The target is a DUF2283 domain-containing protein from Cyanobacteriota.

Target sequence: MKINYNSIEKTAYIELFSSEIIESEEVTSGIVYDFDAQEKIVGIELYHIEKLSIEELKSLYQVLETREEKQQLSDFLTSLIAVQAA

Starting nanobody, numbered sequentially along its chain: QVQLVESGGGLVQAGGSLRLSCAASRRAQGVFVMAWFRQAPGKEREFVAKILKLDDSTTYGDSVKGRFTISRDKGKNTVYLQMDSLKPEDTAVYYCAADYVDSGEDTEEAFKYWGQGTQVTVSS

Every structure and outcome here is a computed prediction, and none has been measured.

## Variant 1

Binder R26 contacts target Q38, binder L54 grazes target Q62, and binder V101 rests on target T28 and E56. Do R to Y at position 26, L to F at position 54 and V to P at position 101 leave predicted binding unchanged?

Prediction: No, it falls sharply, and the starting design remains the incumbent.

No reliable pose emerges. Proline may distort CDR3, but any of the mutations could be responsible.

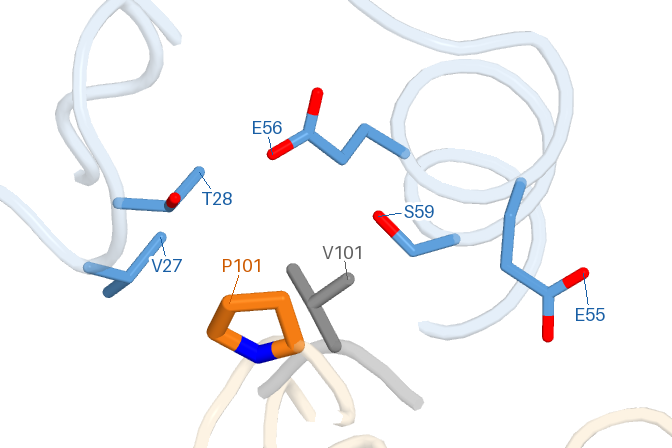
V to P at position 101 near target T28 and E56, with the old side chain gray, the new one orange and target residues blue. Only one of the repeated predictions is pictured each time, with dashes for its possible hydrogen bonds; the text follows the consensus of the predictions, so the two can differ.

## Variant 2

In CDR1, R27 forms salt bridges with target E23, E25 and E39 and lies against F35. Binder V31 grazes target Q62, and binder F32 rests on target S59 and Q62. How do R to K at position 27, V to I at position 31 and F to Y at position 32 change modelled affinity?

Prediction: They probably raise it, and all three are carried forward.

Binder K27 keeps the bridges to target E23 and E25, while the new tyrosine also reaches target K58. Binder R26 now pairs with target E39, and binder Q29 hydrogen-bonds to the backbone of target I41. The loop may sit better, though this variant cannot apportion the credit.

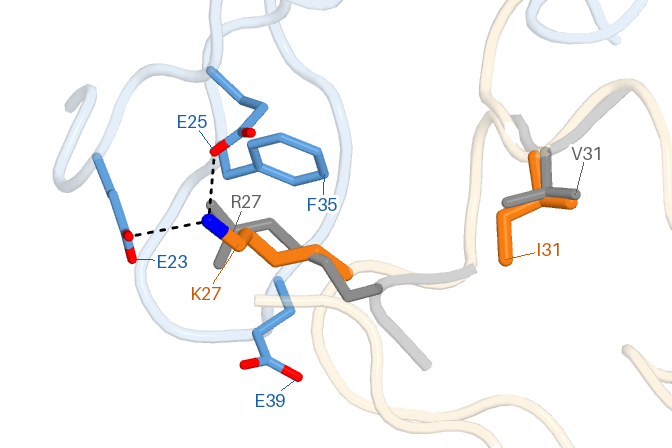
R to K at position 27 and V to I at position 31, with target E23, E25, F35 and E39.

## Variant 3

The backbone of binder G30 hydrogen-bonds to target Q62. Does G to D at position 30 improve predicted binding?

Prediction: No, it is a regression, and the incumbent stays.

The aspartate meets target I41 and V63, and binder Q29 loses its hold on target I41. A charged side chain probably suits this cramped, nonpolar spot poorly.

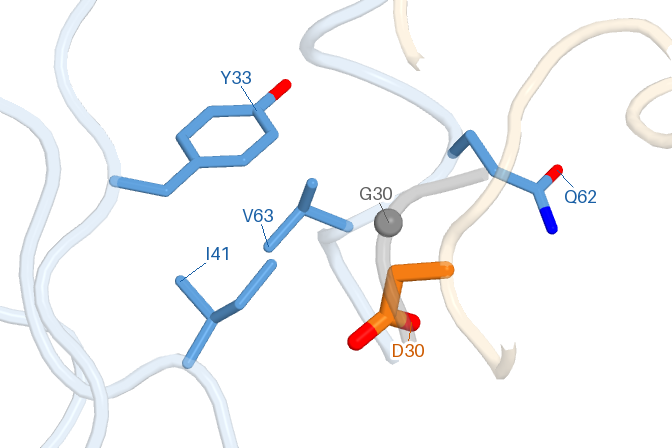
G to D at position 30, with target I41, Q62 and V63.

## Variant 4

Binder Y32 lies against K58, S59 and Q62 on the target's helix. Does Y to P at position 32 weaken or strengthen the modelled grip?

Prediction: It weakens it greatly, so tyrosine stays.

The binder can no longer be placed with confidence. Proline removes the aromatic surface and constrains the backbone, and either could unseat CDR1.

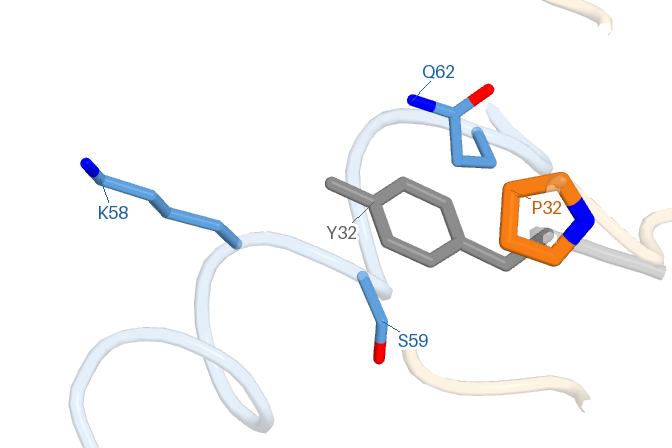
Y to P at position 32, with target K58, S59 and Q62.

## Variant 5

In CDR3, D102 only brushes target E55. What does D to W at position 102 do to computed binding strength?

Prediction: It increases, and this variant becomes the incumbent.

The tryptophan lies against target E55, which also gains a hydrogen bond from binder Y32. Trading an acid beside another acid for a broad ring plausibly relieves repulsion while adding packing.

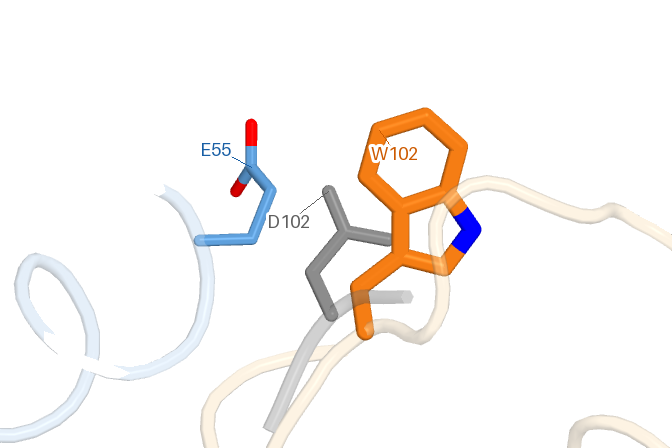
D to W at position 102, with target E55.

## Variant 6

In CDR2, K53 makes only glancing contact with target Q62. Compared with the incumbent, does K to L at position 53 improve predicted binding?

Prediction: Yes, it improves, and the leucine is kept.

Leucine hardly reaches target Q62 either, but neighbouring binder L54 now settles on target Y61. The benefit may therefore be indirect, and it comes despite binder K27 losing its salt bridge to target E25.

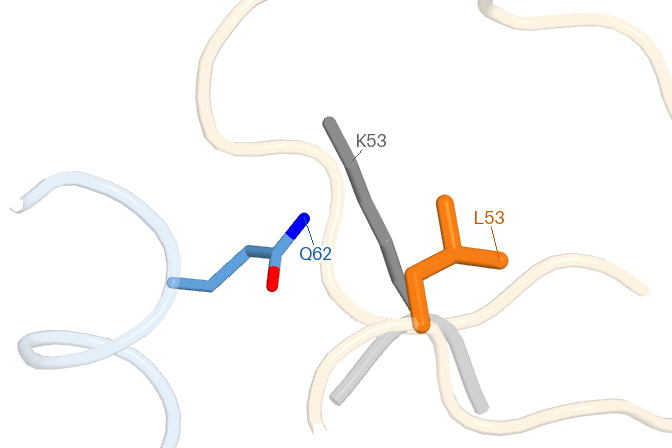
K to L at position 53, with target Q62.

## Variant 7

In CDR3, D106 makes no lasting contact with the target. Does D to L at position 106 leave modelled binding unchanged?

Prediction: Yes, essentially unchanged, and the mutation is not adopted.

Leucine finds no steady partner either, which probably explains why so different a side chain matters so little.

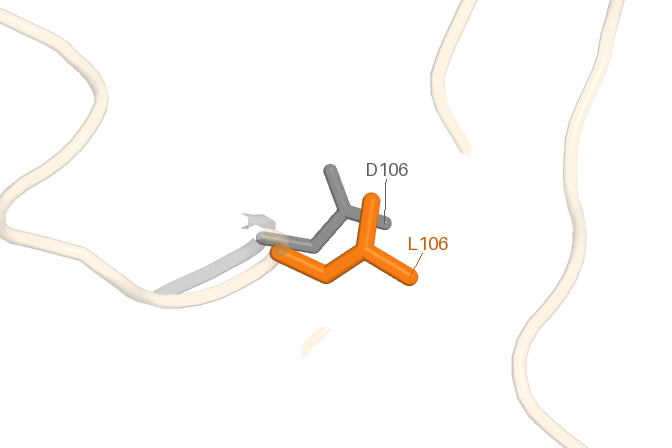
D to L at position 106, with no target residue close enough to draw.

## Variant 8

Binder Y32 hydrogen-bonds to target E55 and rests on K58 and S59 of the same helix. Binder L53 grazes target Q62, and binder L54 lies on target K58 and Y61. How do Y to D at position 32, L to W at position 53 and L to R at position 54 change expected affinity?

Prediction: They probably lower it greatly, and none is kept.

The aspartate bonds to target S59 instead of E55, and the tryptophan stays peripheral. The arginine forms a salt bridge with target E55 but sits near the like charge of target K58 and leaves target Y61. Repulsion and lost packing may together outweigh the new bonds.

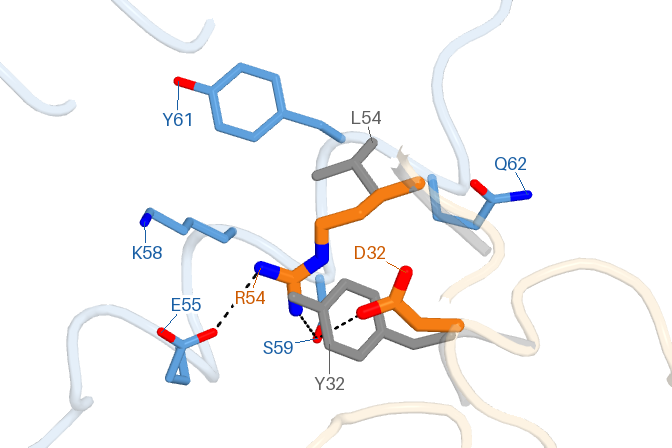
L to R at position 54 and Y to D at position 32, with target E55, K58, S59 and Y61.

## Variant 9

In CDR3, Y100 sits against V27 and Y33 on the target's strands. Is Y to S at position 100 an improvement in predicted binding?

Prediction: No, it is a large regression, and the incumbent stands.

No dependable pose is found. Serine is probably too small to cover the hydrophobic patch beneath the ring.

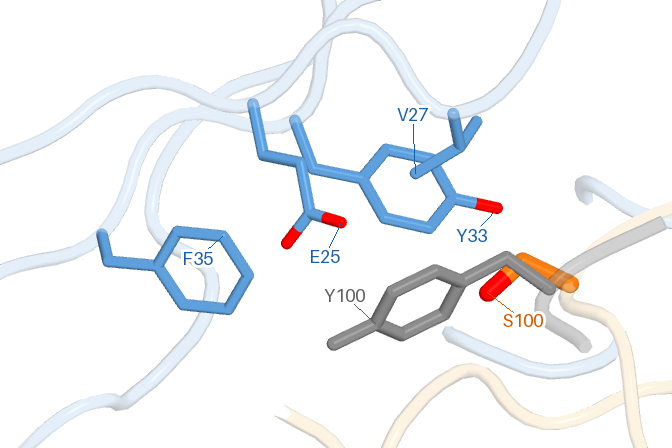
Y to S at position 100, with target V27 and Y33.

## Variant 10

Binder K27 pairs with target E23 and rests on F35 and E39. Binder G30 skims target Y33, I41, Q62 and V63, while binder Y32 holds target E55, K58 and S59. Do K to N at position 27, G to T at position 30 and Y to T at position 32 weaken or strengthen the computed grip?

Prediction: They weaken it severely, and all are discarded.

There is no trustworthy pose to inspect. Losing a charge, a flexible glycine and a ring together may disrupt CDR1, but their effects cannot be separated.

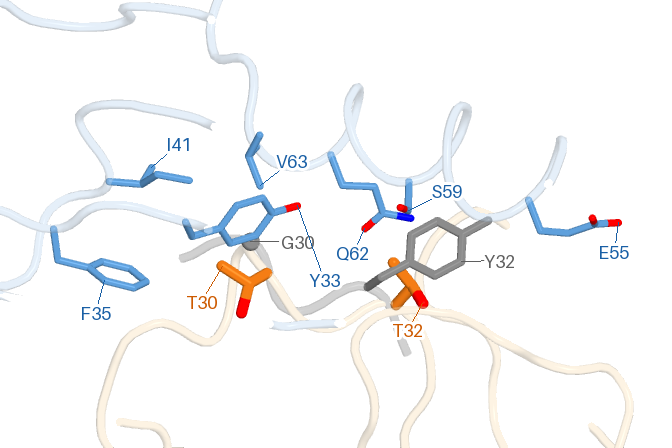
Y to T at position 32 and G to T at position 30, with target I41, E55, S59 and Q62.

## Variant 11

In CDR2, L52 lightly touches target E55. What is the impact of L to E at position 52 on modelled binding strength?

Prediction: It decreases, so leucine stays.

The glutamate merely brushes target K58, and binder Y32 loses its hydrogen bond to target E55. An added negative charge near that target acid may disturb the bond.

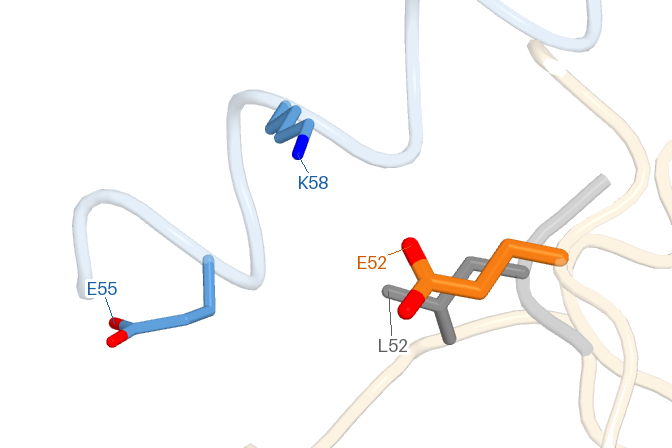
L to E at position 52, with target E55 and K58.

## Variant 12

Binder Y32 hydrogen-bonds to target E55 while lying on target K58 and S59. Against the incumbent, does Y to F at position 32 improve expected binding?

Prediction: No, it declines steeply, and tyrosine is retained.

Phenylalanine rests on target S59 and Q62 without the bond to E55, and binder L54 loses target K58. Only a hydroxyl has been removed, so that group probably helps seat both loops on the helix.

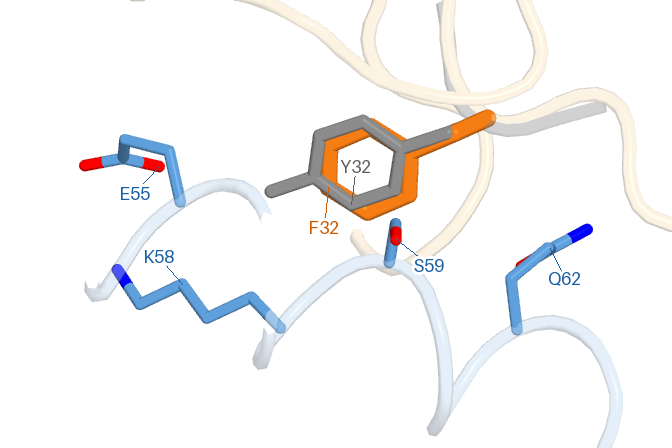
Y to F at position 32, with target E55, K58, S59 and Q62.

## Variant 13

The backbone of binder I31 bonds to target Q62, binder L54 contacts target K58 and Y61, and binder Y100 covers target V27 and Y33. Do I to M at position 31, L to M at position 54 and Y to H at position 100 leave predicted binding unchanged?

Prediction: No, it drops sharply, and the incumbent remains.

The new residues keep most of these contacts, but binder M54 and Y32 both lose target K58. Looser helix packing or a smaller, more polar ring on the strands could contribute, though neither is isolated here.

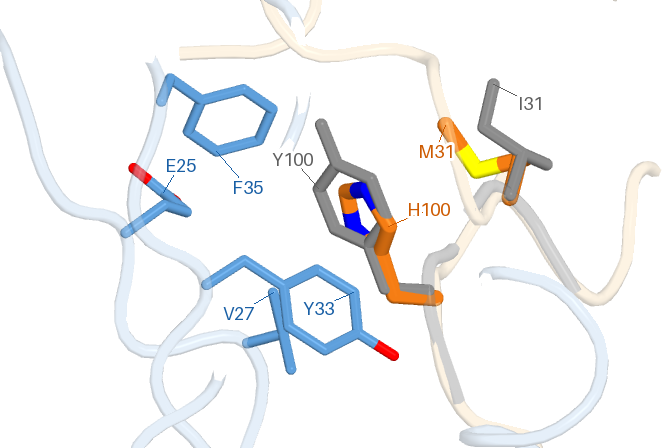
Y to H at position 100 and I to M at position 31, with target V27 and Y33.

## Variant 14

Binder Y100 lies on target V27 and Y33. How does Y to F at position 100 change computed affinity?

Prediction: It probably lowers it, so tyrosine stays.

Phenylalanine covers the same residues, but binder K112 loses its hydrogen bond to the backbone of target V27. The ring seems to supply much of what serine lacks. The contacts show no direct role for the hydroxyl.

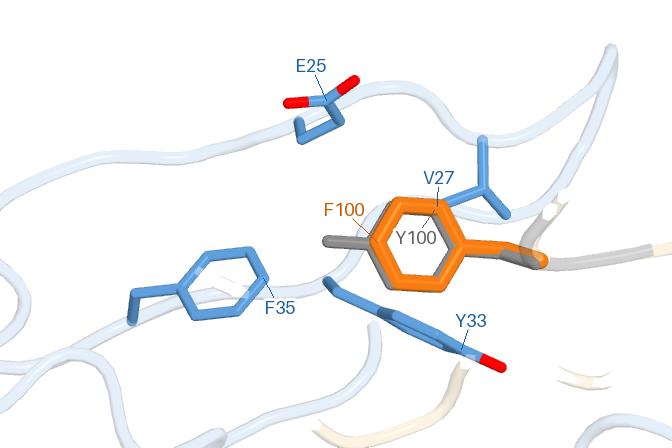
Y to F at position 100, with target E25, V27, Y33 and F35.

## Variant 15

Binder Y32 engages target E55, K58 and S59. Does Y to N at position 32 represent an improvement in modelled binding?

Prediction: No, it is a regression and is set aside.

Asparagine touches target S59 and Q62, and binder L54 slips off target K58. Although it can donate hydrogen bonds, asparagine is probably too short to reach target E55.

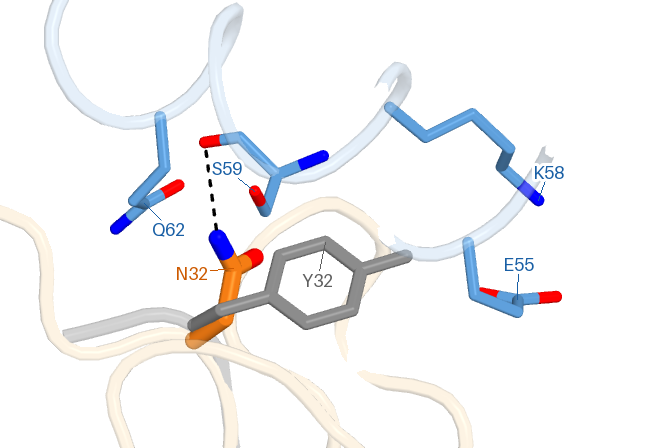
Y to N at position 32, with target E55, K58, S59 and Q62.

## Variant 16

Binder G30 only skims target Y33, I41, Q62 and V63. Would you expect G to W at position 30 to weaken or strengthen the predicted grip?

Prediction: It weakens it greatly, and glycine is retained.

Tryptophan spreads over target F35, E39, K40, I41 and V63, yet binder Q29 loses its hold on target I41, just as with aspartate. A side chain here seems to displace the loop, at a cost the extra contact does not repay.

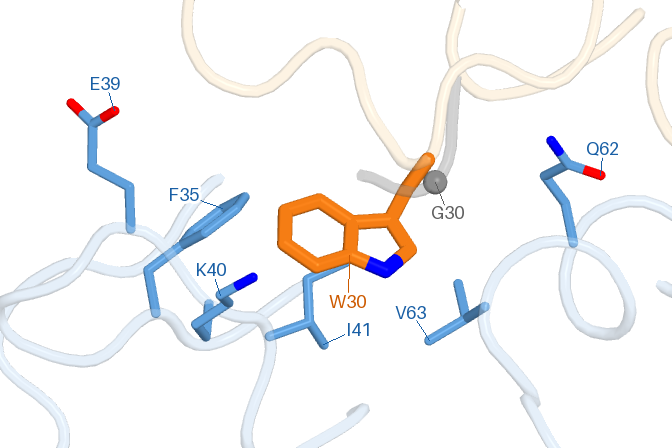
G to W at position 30, with target F35, E39, K40, I41 and V63.

## Variant 17

Binder K27 contacts target E23, F35 and E39, binder Q29 bonds to the backbone of target I41, and binder Y100 covers target V27 and Y33. What do K to R at position 27, Q to V at position 29 and Y to L at position 100 do to expected binding strength?

Prediction: It decreases sharply, and the incumbent holds.

The pose is too uncertain to read. Valine cannot make side-chain hydrogen bonds and leucine has no ring, so either may contribute, but no single mutation can be blamed.

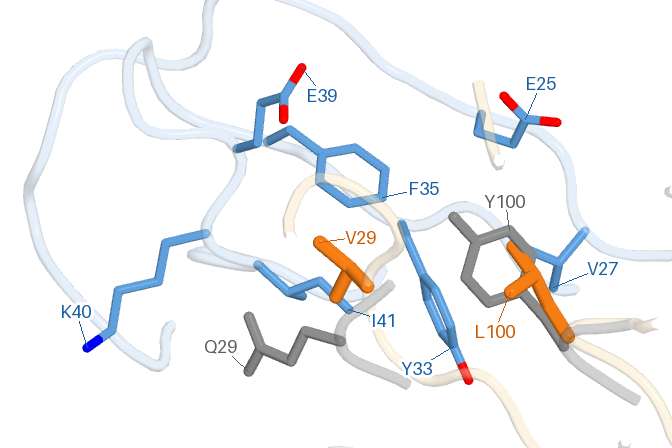
Y to L at position 100 and Q to V at position 29, laid onto the earlier design's pose, with target V27, Y33 and I41.

## Variant 18

Binder Y32 bonds to target E55 and leans on target K58 and S59. Compared with the incumbent, does Y to H at position 32 improve computed binding?

Prediction: No, it declines, and tyrosine stays.

Histidine hydrogen-bonds to target S59 instead and touches Q62, while binder L54 again loses target K58. This shorter polar ring apparently cannot match tyrosine's reach.

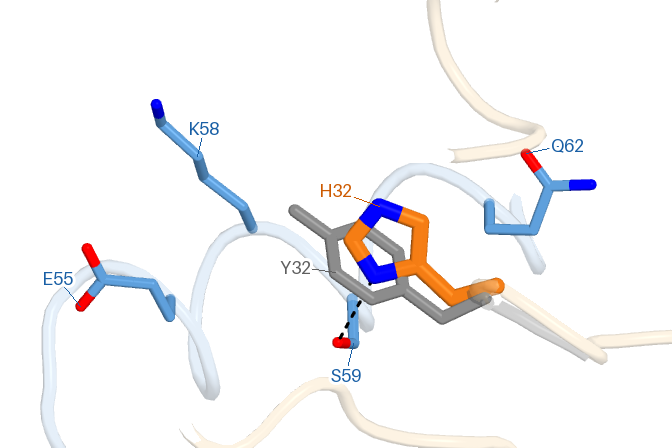
Y to H at position 32, with target E55, K58, S59 and Q62.

## What the target wants

The best design is variant 6, predicted to bind far better than the start. It carries R to K at position 27, V to I at position 31, F to Y at position 32, K to L at position 53 and D to W at position 102.

Final sequence: QVQLVESGGGLVQAGGSLRLSCAASRKAQGIYVMAWFRQAPGKEREFVAKILLLDDSTTYGDSVKGRFTISRDKGKNTVYLQMDSLKPEDTAVYYCAADYVWSGEDTEEAFKYWGQGTQVTVSS

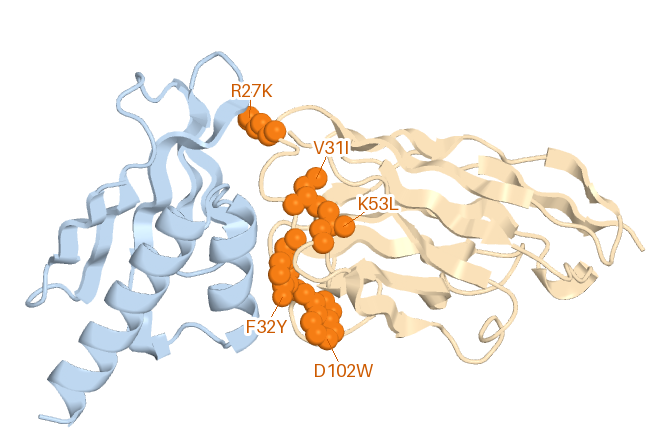
The whole final complex, with the target pale blue, the binder pale orange and side chains that differ from the start as orange spheres.

Along the target's helix, the predictions favor tyrosine at binder position 32, which bonds to target E55 while lying on K58 and S59. Every replacement tried fares worse. They also favor tryptophan over aspartate at binder position 102 and leucine over lysine at 53, with binder L54 covering target K58 and Y61.

On the target's strands, they favor an aromatic ring, preferably tyrosine, at binder position 100, over target V27 and Y33. Positively charged binder R26 and K27 meet target E39 and E23. Binder Q29 and K112 hydrogen-bond to the target's backbone, and binder Y113 to target E25, though none of these supporting residues is tested alone.

The predictions argue against replacing glycine at binder position 30, placing acids at binder positions 52 or 102 near target E55, and trimming binder Y32 or Y100. Added contact can leave predicted binding worse when it comes at the expense of the hydrogen bonds that appear to seat the loops.